# Designing a nanobody against a MarR family transcriptional regulator

The target, a MarR family transcriptional regulator: MDHDGDRSGTDGDADGDPFEADDDRVALGLALLARLEHDSLSLADAVDRIETVTSDPTITRTILDEAELRGIIDRDDGIVRPKSRQYVRFGQDIVTKEGEFSCRRCGSGLSTGYFIDLEAGELGPFGSSCIRKVTGRDG

The starting nanobody, numbered sequentially along its chain: DVQLVESGGGVVQPGGSLRLSCVASGYTGSFRIMGWYRQAPGKEREKVAHIYLGGYAFYADSAKGRFTISRDESKNTVYLQMNSLRPEDTAAYYCRAAPRSGSDTYWGQGTLVTVSS

Predicted structure:
């Protein structure tokens, strides 16, 4: 990285810090898992939710391992059990925006995007059905 | 106007401990990230630790096992407990905070930590 010529007009070094970029993804994944409404999910379904945060399988593994270590989830024989009952509150934690979006979970085009305002950052956009699947809210 | 004010710096012998505090004022709500950076004379500023809203802490390799970051949301304050201090920890320590929305970041003026015999 050439750090002299690109600092004017952008704050890219703070956002471009490789350690901070991976930390953002891990923190966002932990925050998501801490707010899930599912009683349990298969490992495959847990990975499906985490893949809305990151496509990097190393970061996905880190999220699962850290979530278990921190007591956010239990894992047993391919089943993931979220332990927190601090579910996503649809009236308070969901932000709706109009525009042209692609759903983070399924890739479908959207004119209305739903975003989860998590403590570690914003996650989205989602379509209305996908946000319910991701959060465990069967609506 | 957002202000970050650090305190707790000083002179300590190798192996000693210090606790840094940074109080934020002029901001309503909680910061997404709060953290600590340091800069020794003649060196580039480097990250020491940061902690996300929700309590997710991350450390530089040089800090792991010796430093603990924490935050108190009721006081808009971030702490850095520094144990087993070494002369290479000598630096000005700066508080950083980033809000939940936007790309702004705020910096404190720094507190000096000197580790010497």
């Amino acid at each position: 990285m050439d750090h002299d010529g690109d600092r004017s007009g952008t704050d890219g070094d703070a956002d471009g810090d490789p350690f901070e970029a991976d930390d953002d993804r891990v923190a966002l994944g932990l925050a998501l898992l801490a707010r899930l409404e599912h009683d349990s999910l298969s490992l495959a379904d847990a990975v499906d939710r985490i893949e809305t945060v990151t496509s990097d399988p190393t970061i996905t593994r880190t999220i699962l391992d850290e979530a278990e270590l921190r007591g956010i989830i239990d894992r047993d024989d391919g089943i993931v059990r979220p332990k927190s009952r601090q579910y996503v509150r649809f009236g308070q934690d969901i932000v709706t925006k109009e525009g042209e979006f692609s759903c983070r979970r399924c890739g479908s085009g959207l004119s209305t995007g739903y975003f989860i305002d998590l403590e570690a950052g914003e996650l989205g956009p989602f379509g209305s059905s996908c946000i319910r699947k991701v959060t465990g809210r069967d609506g | 106007d957002v202000q970050l004010v650090e305190s707790g710096g000083g002179v300590v012998q190798p192996g000693g401990s210090l606790r840094l505090s940074c109080v934020a004022s002029g901001y309503t709500g909680s910061f997404r990230i709060m953290g600590w950076y340091r800069q020794a004379p003649g060196k580039e500023r480097e990250k020491v630790a940061h902690i996300y809203l929700g309590g997710y802490a991350f450390y530089a390799d040089s800090a792991k096992g010796r430093f603990t970051i924490s935050r108190d949301e009721s006081k808009n304050t971030v702490y850095l407990q520094m144990n087993s201090l070494r002369p290479e920890d000598t630096a000005a320590y700066y508080c950083r905070a980033a809000p939940r929305s936007g790309s702004d970041t705020y910096w404190g003026q720094g507190t000096l930590v000197t580790v010497s015999s």

All structures and binding outcomes here are computed predictions, not measurements.

## 1. Position 56

The first variant puts isoleucine in place of Tyr56, a binder CDR2 residue resting on the target's helical Leu30 and Ala31. The edit likely makes the binder neither tighter nor looser, so the starting design remains the incumbent, the best so far. Isoleucine keeps only the Leu30 contact, which suggests that a smaller nonpolar group suffices here.

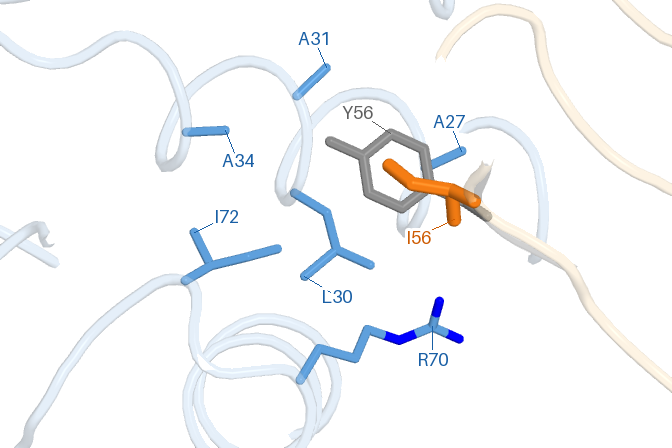
Isoleucine (orange) in place of Tyr56 (gray), with target residues including Leu30 and Ala31 in blue. Each close-up shows one of several predicted models, with close polar atoms joined by dashes; some don't hold up in repeat predictions, and the text doesn't count them.

## 2. Positions 98 and 102

The binder's CDR3 takes phenylalanine in place of Ala98 and tryptophan in place of Gly102, neither of which steadily touches the target. Predicted binding is far weaker than the incumbent's. No reliable pose emerges, so we cannot tell which edit is responsible.

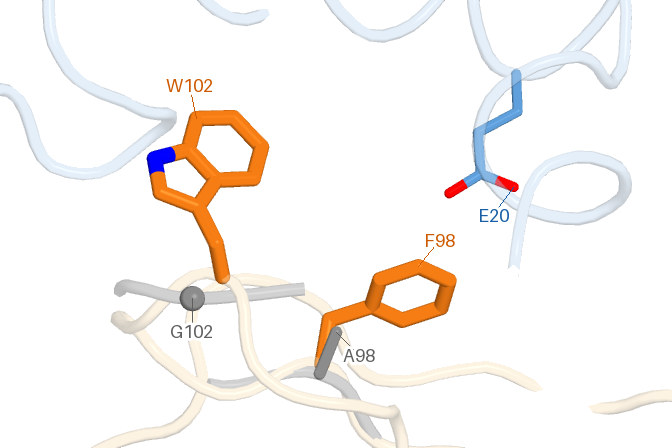
Phe98 and Trp102 overlaid on the earlier pose, with target Glu20.

## 3. Position 32

Methionine goes in place of Arg32, which reaches from the binder's CDR1 to form a salt bridge with target Asp24 and touch Ala120. The edit sharply decreases predicted affinity, and the binder cannot be placed with confidence. Methionine is long but neutral, so this acidic site may need the positive charge.

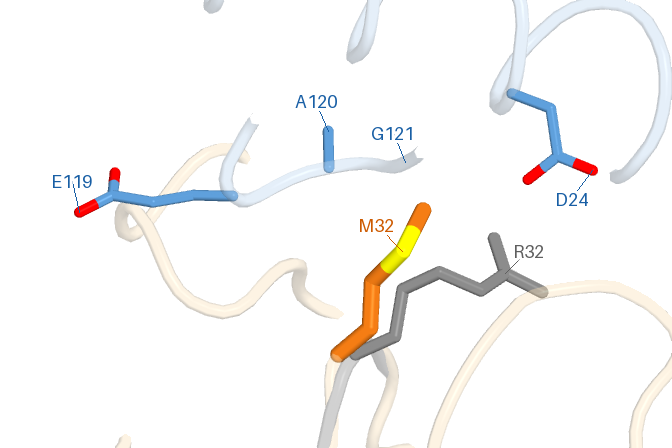
Met32 overlaid on the earlier pose, with target Asp24 and Ala120.

## 4. Position 52

Histidine goes in place of Tyr52. This binder CDR2 residue lies against target Asp23, Asp24, Ala27 and Ala120, and hydrogen-bonds to Asp24's side chain and backbone. The modelled effect is strongly unfavorable, with no dependable pose. The smaller ring probably cannot match tyrosine's combination of reach and packing.

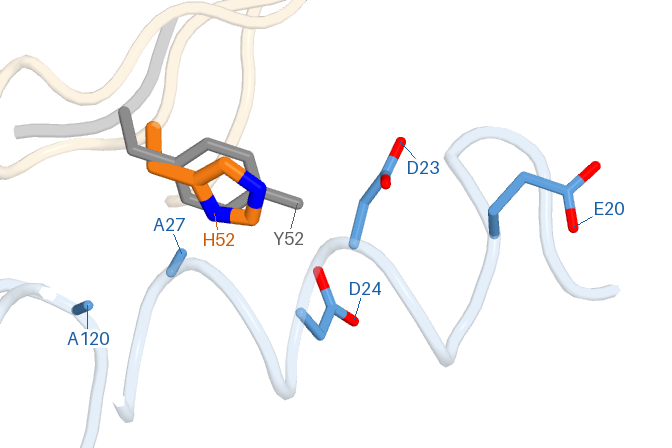
His52 and Tyr52, with target Asp23, Asp24, Ala27 and Ala120.

## 5. Position 102

This variant has only tryptophan in place of Gly102, a binder residue without steady target contacts. The edit likely makes a looser binder than the incumbent. The pose shifts, tryptophan merely grazes target Asp24, and the binder's Arg32 loses its salt bridge there. In this setting, the ring seems to disturb the interface while gaining little.

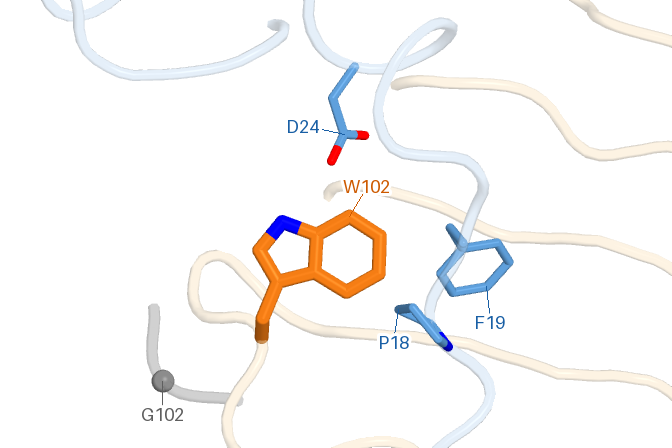
Trp102 with target Pro18, Phe19 and Asp24, the old binder overlaid on the new pose.

## 6. Position 32

Here we have tryptophan in place of Arg32, the binder's link to target Asp24 and Ala120. The computed association is much weaker than the incumbent's, and the pose is uncertain. Like methionine, tryptophan offers nonpolar surface but no charge, again suggesting that the salt bridge matters.

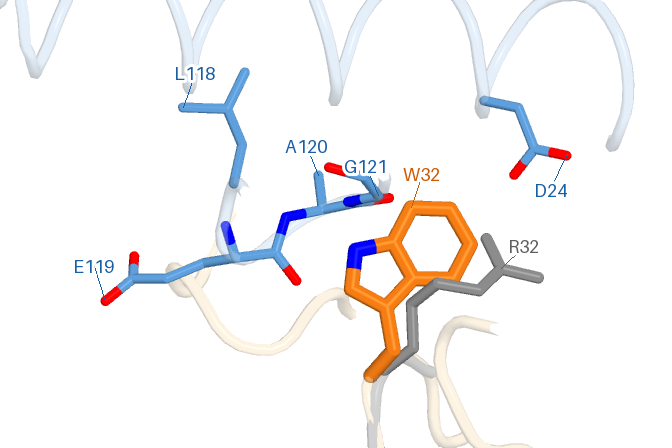
Trp32 overlaid on the earlier pose, with target Asp24, Ala120 and Gly121.

## 7. Position 96

The binder's CDR3 takes histidine in place of Arg96, which pairs with target Glu20. Predicted affinity is essentially unaltered, and the incumbent stays. Histidine makes no steady contact, so this salt bridge appears dispensable.

The pose also shifts, and binder Arg32 trades its Asp24 bridge for contact with target Gly121. Losing that bridge therefore cannot fully explain the earlier setbacks.

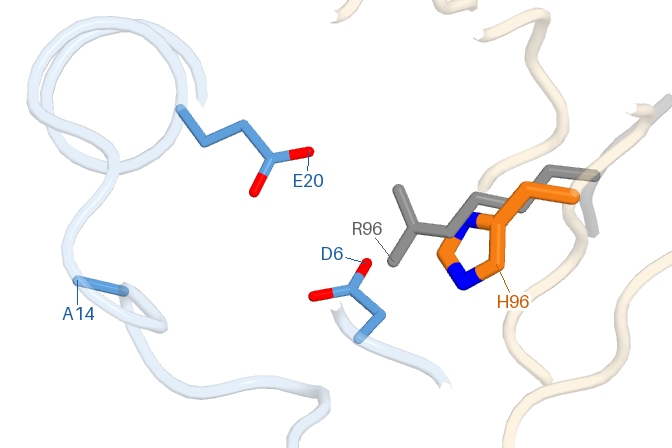
Histidine in place of Arg96, with target Asp6, Ala14 and Glu20.

## 8. Position 53

Glycine goes in place of Leu53, a binder CDR2 residue that leans on Glu119 in a target loop. The predicted effect is favorable, and this variant becomes the incumbent.

Gly53 only brushes target Glu119 and Ala120, but the binder resettles. Its Gly54 backbone hydrogen-bonds to Glu119, its Tyr56 reaches Arg70 and its Arg32 meets Gly121, while its Phe58 leaves Ala27. Removing the side chain plausibly lets CDR2 sit better against the loop.

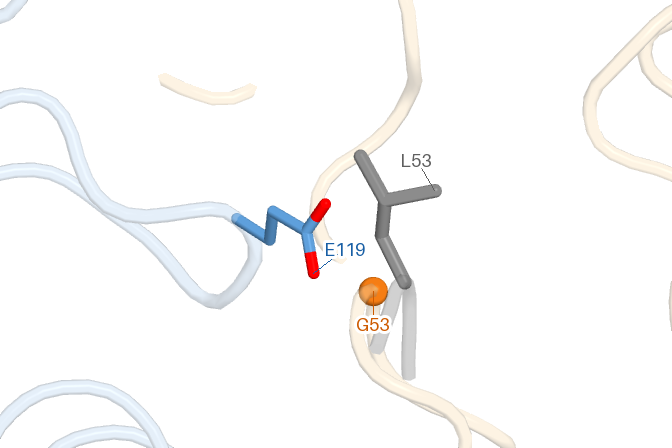
Glycine in place of Leu53, with target Glu119.

## 9. Positions 52 and 96

The binder takes phenylalanine in place of Tyr52, which packs around and hydrogen-bonds to target Asp24, and lysine in place of Arg96, now paired with target Asp13. The edits likely make a looser binder than the Gly53 incumbent.

Phenylalanine keeps the packing but loses the hydrogen bonds, and lysine finds no steady partner. Binder Tyr56 also leaves target Arg70, and binder Arg100 loses a backbone hydrogen bond to Glu122. Since position 96 tolerated histidine, the missing hydroxyl is the likelier cause, though it is not tested alone.

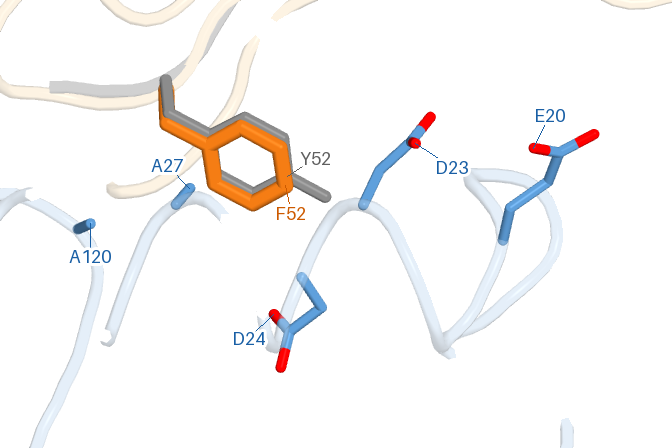
Phenylalanine in place of Tyr52, with target Asp23, Asp24 and Ala27.

## 10. Positions 53 and 56

This variant has arginine in place of Gly53, which skims target Glu119 and Ala120, and phenylalanine in place of Tyr56, which lies against target Ala27, Leu30, Ala31 and Arg70. Modelled binding is far weaker than the incumbent's.

Arg53 forms no salt bridge, and Phe56 retains only Leu30 and Ala31. The shifted binder gains contacts through Ala57 and Phe58, but loses Gly54's bond to target Glu119 and Arg100's bonds to Asp117 and Glu122. Bulk at position 53 may be responsible, although the edits are not separated.

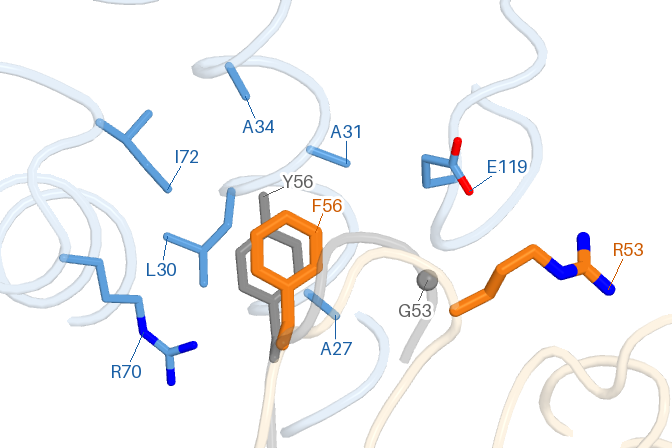
Arg53 and Phe56, with target Leu30, Ala31, Arg70 and Glu119.

## 11. Positions 54 and 102

The binder takes asparagine in place of Gly54, whose backbone bonds to target Glu119, and tryptophan in place of Gly102, which has no steady contact. Together the edits increase predicted affinity, and both join Gly53 in the new incumbent.

The pose shifts, and Asn54 hydrogen-bonds to the backbone of target Ala27 while resting on Glu119. Trp102 nestles against target Pro18, Phe19, Asp24, Gly121 and Glu122, and hydrogen-bonds to Glu122's backbone. The same tryptophan was unfavorable in variant 5, so its fit probably depends on the altered CDR2. Neither edit can claim the gain alone.

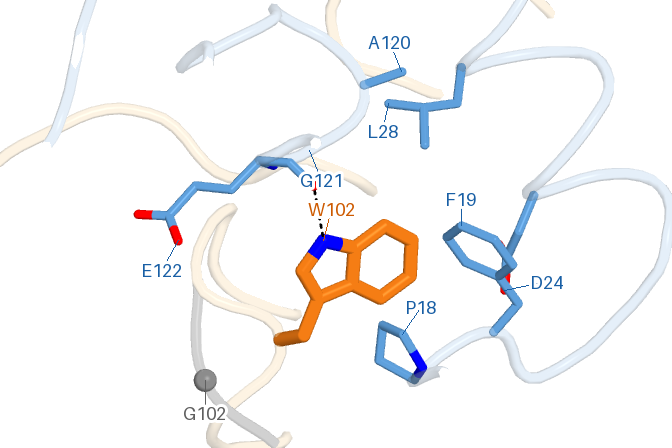
Tryptophan in place of Gly102, with target Pro18, Phe19, Asp24, Gly121 and Glu122.

## 12. Position 50

Asparagine goes in place of His50, a binder CDR2 residue hydrogen-bonded to target Asp23. The edit has no clear effect on predicted binding, so the incumbent stays. Asn50 makes no steady contact, but the binder's framework Lys47 forms a salt bridge with Asp23 and its Asn54 touches Ala31, which may compensate.

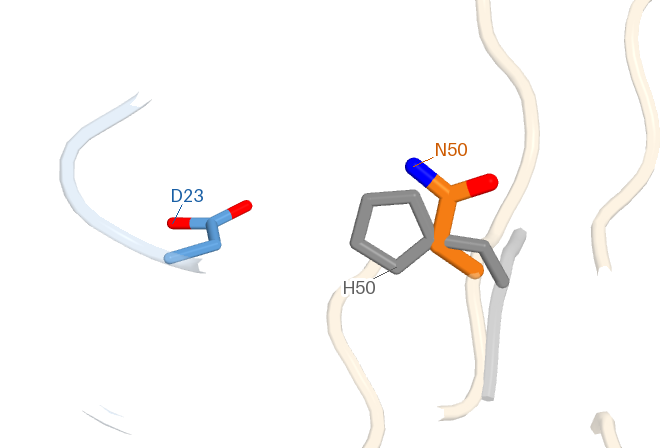
Asparagine in place of His50, with target Asp23.

## 13. Position 53

Next comes glutamine in place of Gly53, where the binder just grazes target Glu119. The edit likely makes a much looser binder than the incumbent, and no credible pose is found. As with leucine and arginine, a side chain here may obstruct the approach to the target loop.

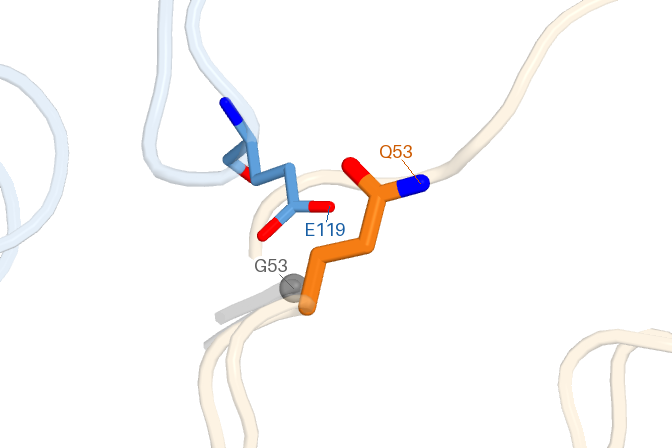
Gln53 overlaid on the earlier pose, with target Glu119.

## 14. Positions 32 and 53

The binder takes valine in place of Arg32, which now bridges target Glu20 and Asp24 and touches Ala120 and Gly121. It also takes histidine in place of Gly53, beside target Glu119. Computed binding is far weaker than the incumbent's, and the pose is unresolved. Given the single edits at these positions, either change could account for this.

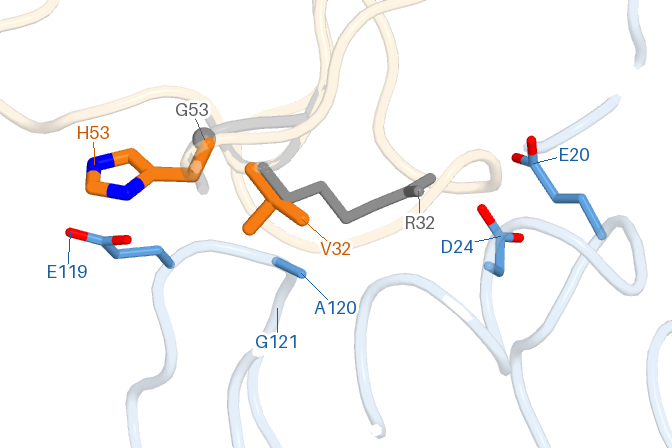
Val32 and His53 overlaid on the earlier pose, with target Glu20, Asp24 and Glu119.

## 15. Position 100

Glutamine goes in place of Arg100. This binder CDR3 residue forms a salt bridge with target Asp117, hydrogen-bonds to the backbones of Leu118 and Glu122, and lies along Leu118, Glu119 and Gly121. The edit greatly decreases predicted affinity, leaving no trustworthy pose. Shorter and neutral, glutamine presumably cannot anchor the binder to Asp117.

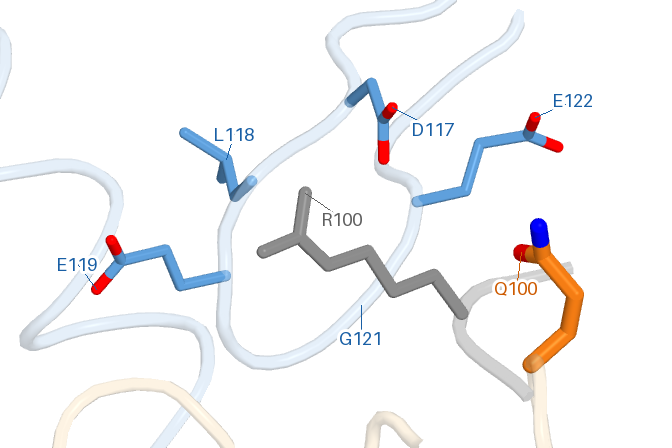
Gln100 overlaid on the earlier pose, with target Asp117, Leu118 and Glu122.

## What the target wants

The best design is variant 11, carrying Gly53, Asn54 and Trp102. It has a confidently modelled interface and is predicted to bind far better than the starting nanobody.

Its sequence: DVQLVESGGGVVQPGGSLRLSCVASGYTGSFRIMGWYRQAPGKEREKVAHIYGNGYAFYADSAKGRFTISRDESKNTVYLQMNSLRPEDTAAYYCRAAPRSWSDTYWGQGTLVTVSS

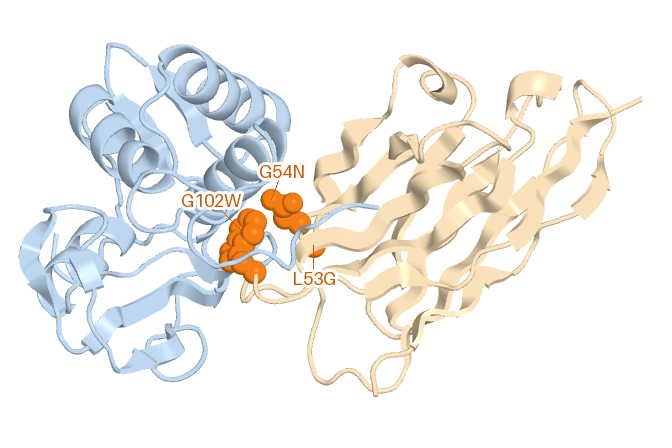
The final complex, with the target pale blue, the binder pale orange and the changed side chains as orange spheres.

The predictions favor three binder anchors on this acidic surface: Arg32 facing target Glu20 and Asp24, Arg100 facing Asp117, and Tyr52 packing on the helix while hydrogen-bonding to Asp23 and Asp24. They also favor glycine at binder position 53 and, on that background, Asn54 together with Trp102, whose ring lies between the target's Pro18–Phe19 and Gly121–Glu122 segments.

Binder positions 50, 56 and 96 look more forgiving, each having tolerated a single edit. The predictions argue against neutral replacements for Arg32 or Arg100, losing the tyrosine at 52, bulk at 53, and adding Trp102 without the accompanying CDR2 edits.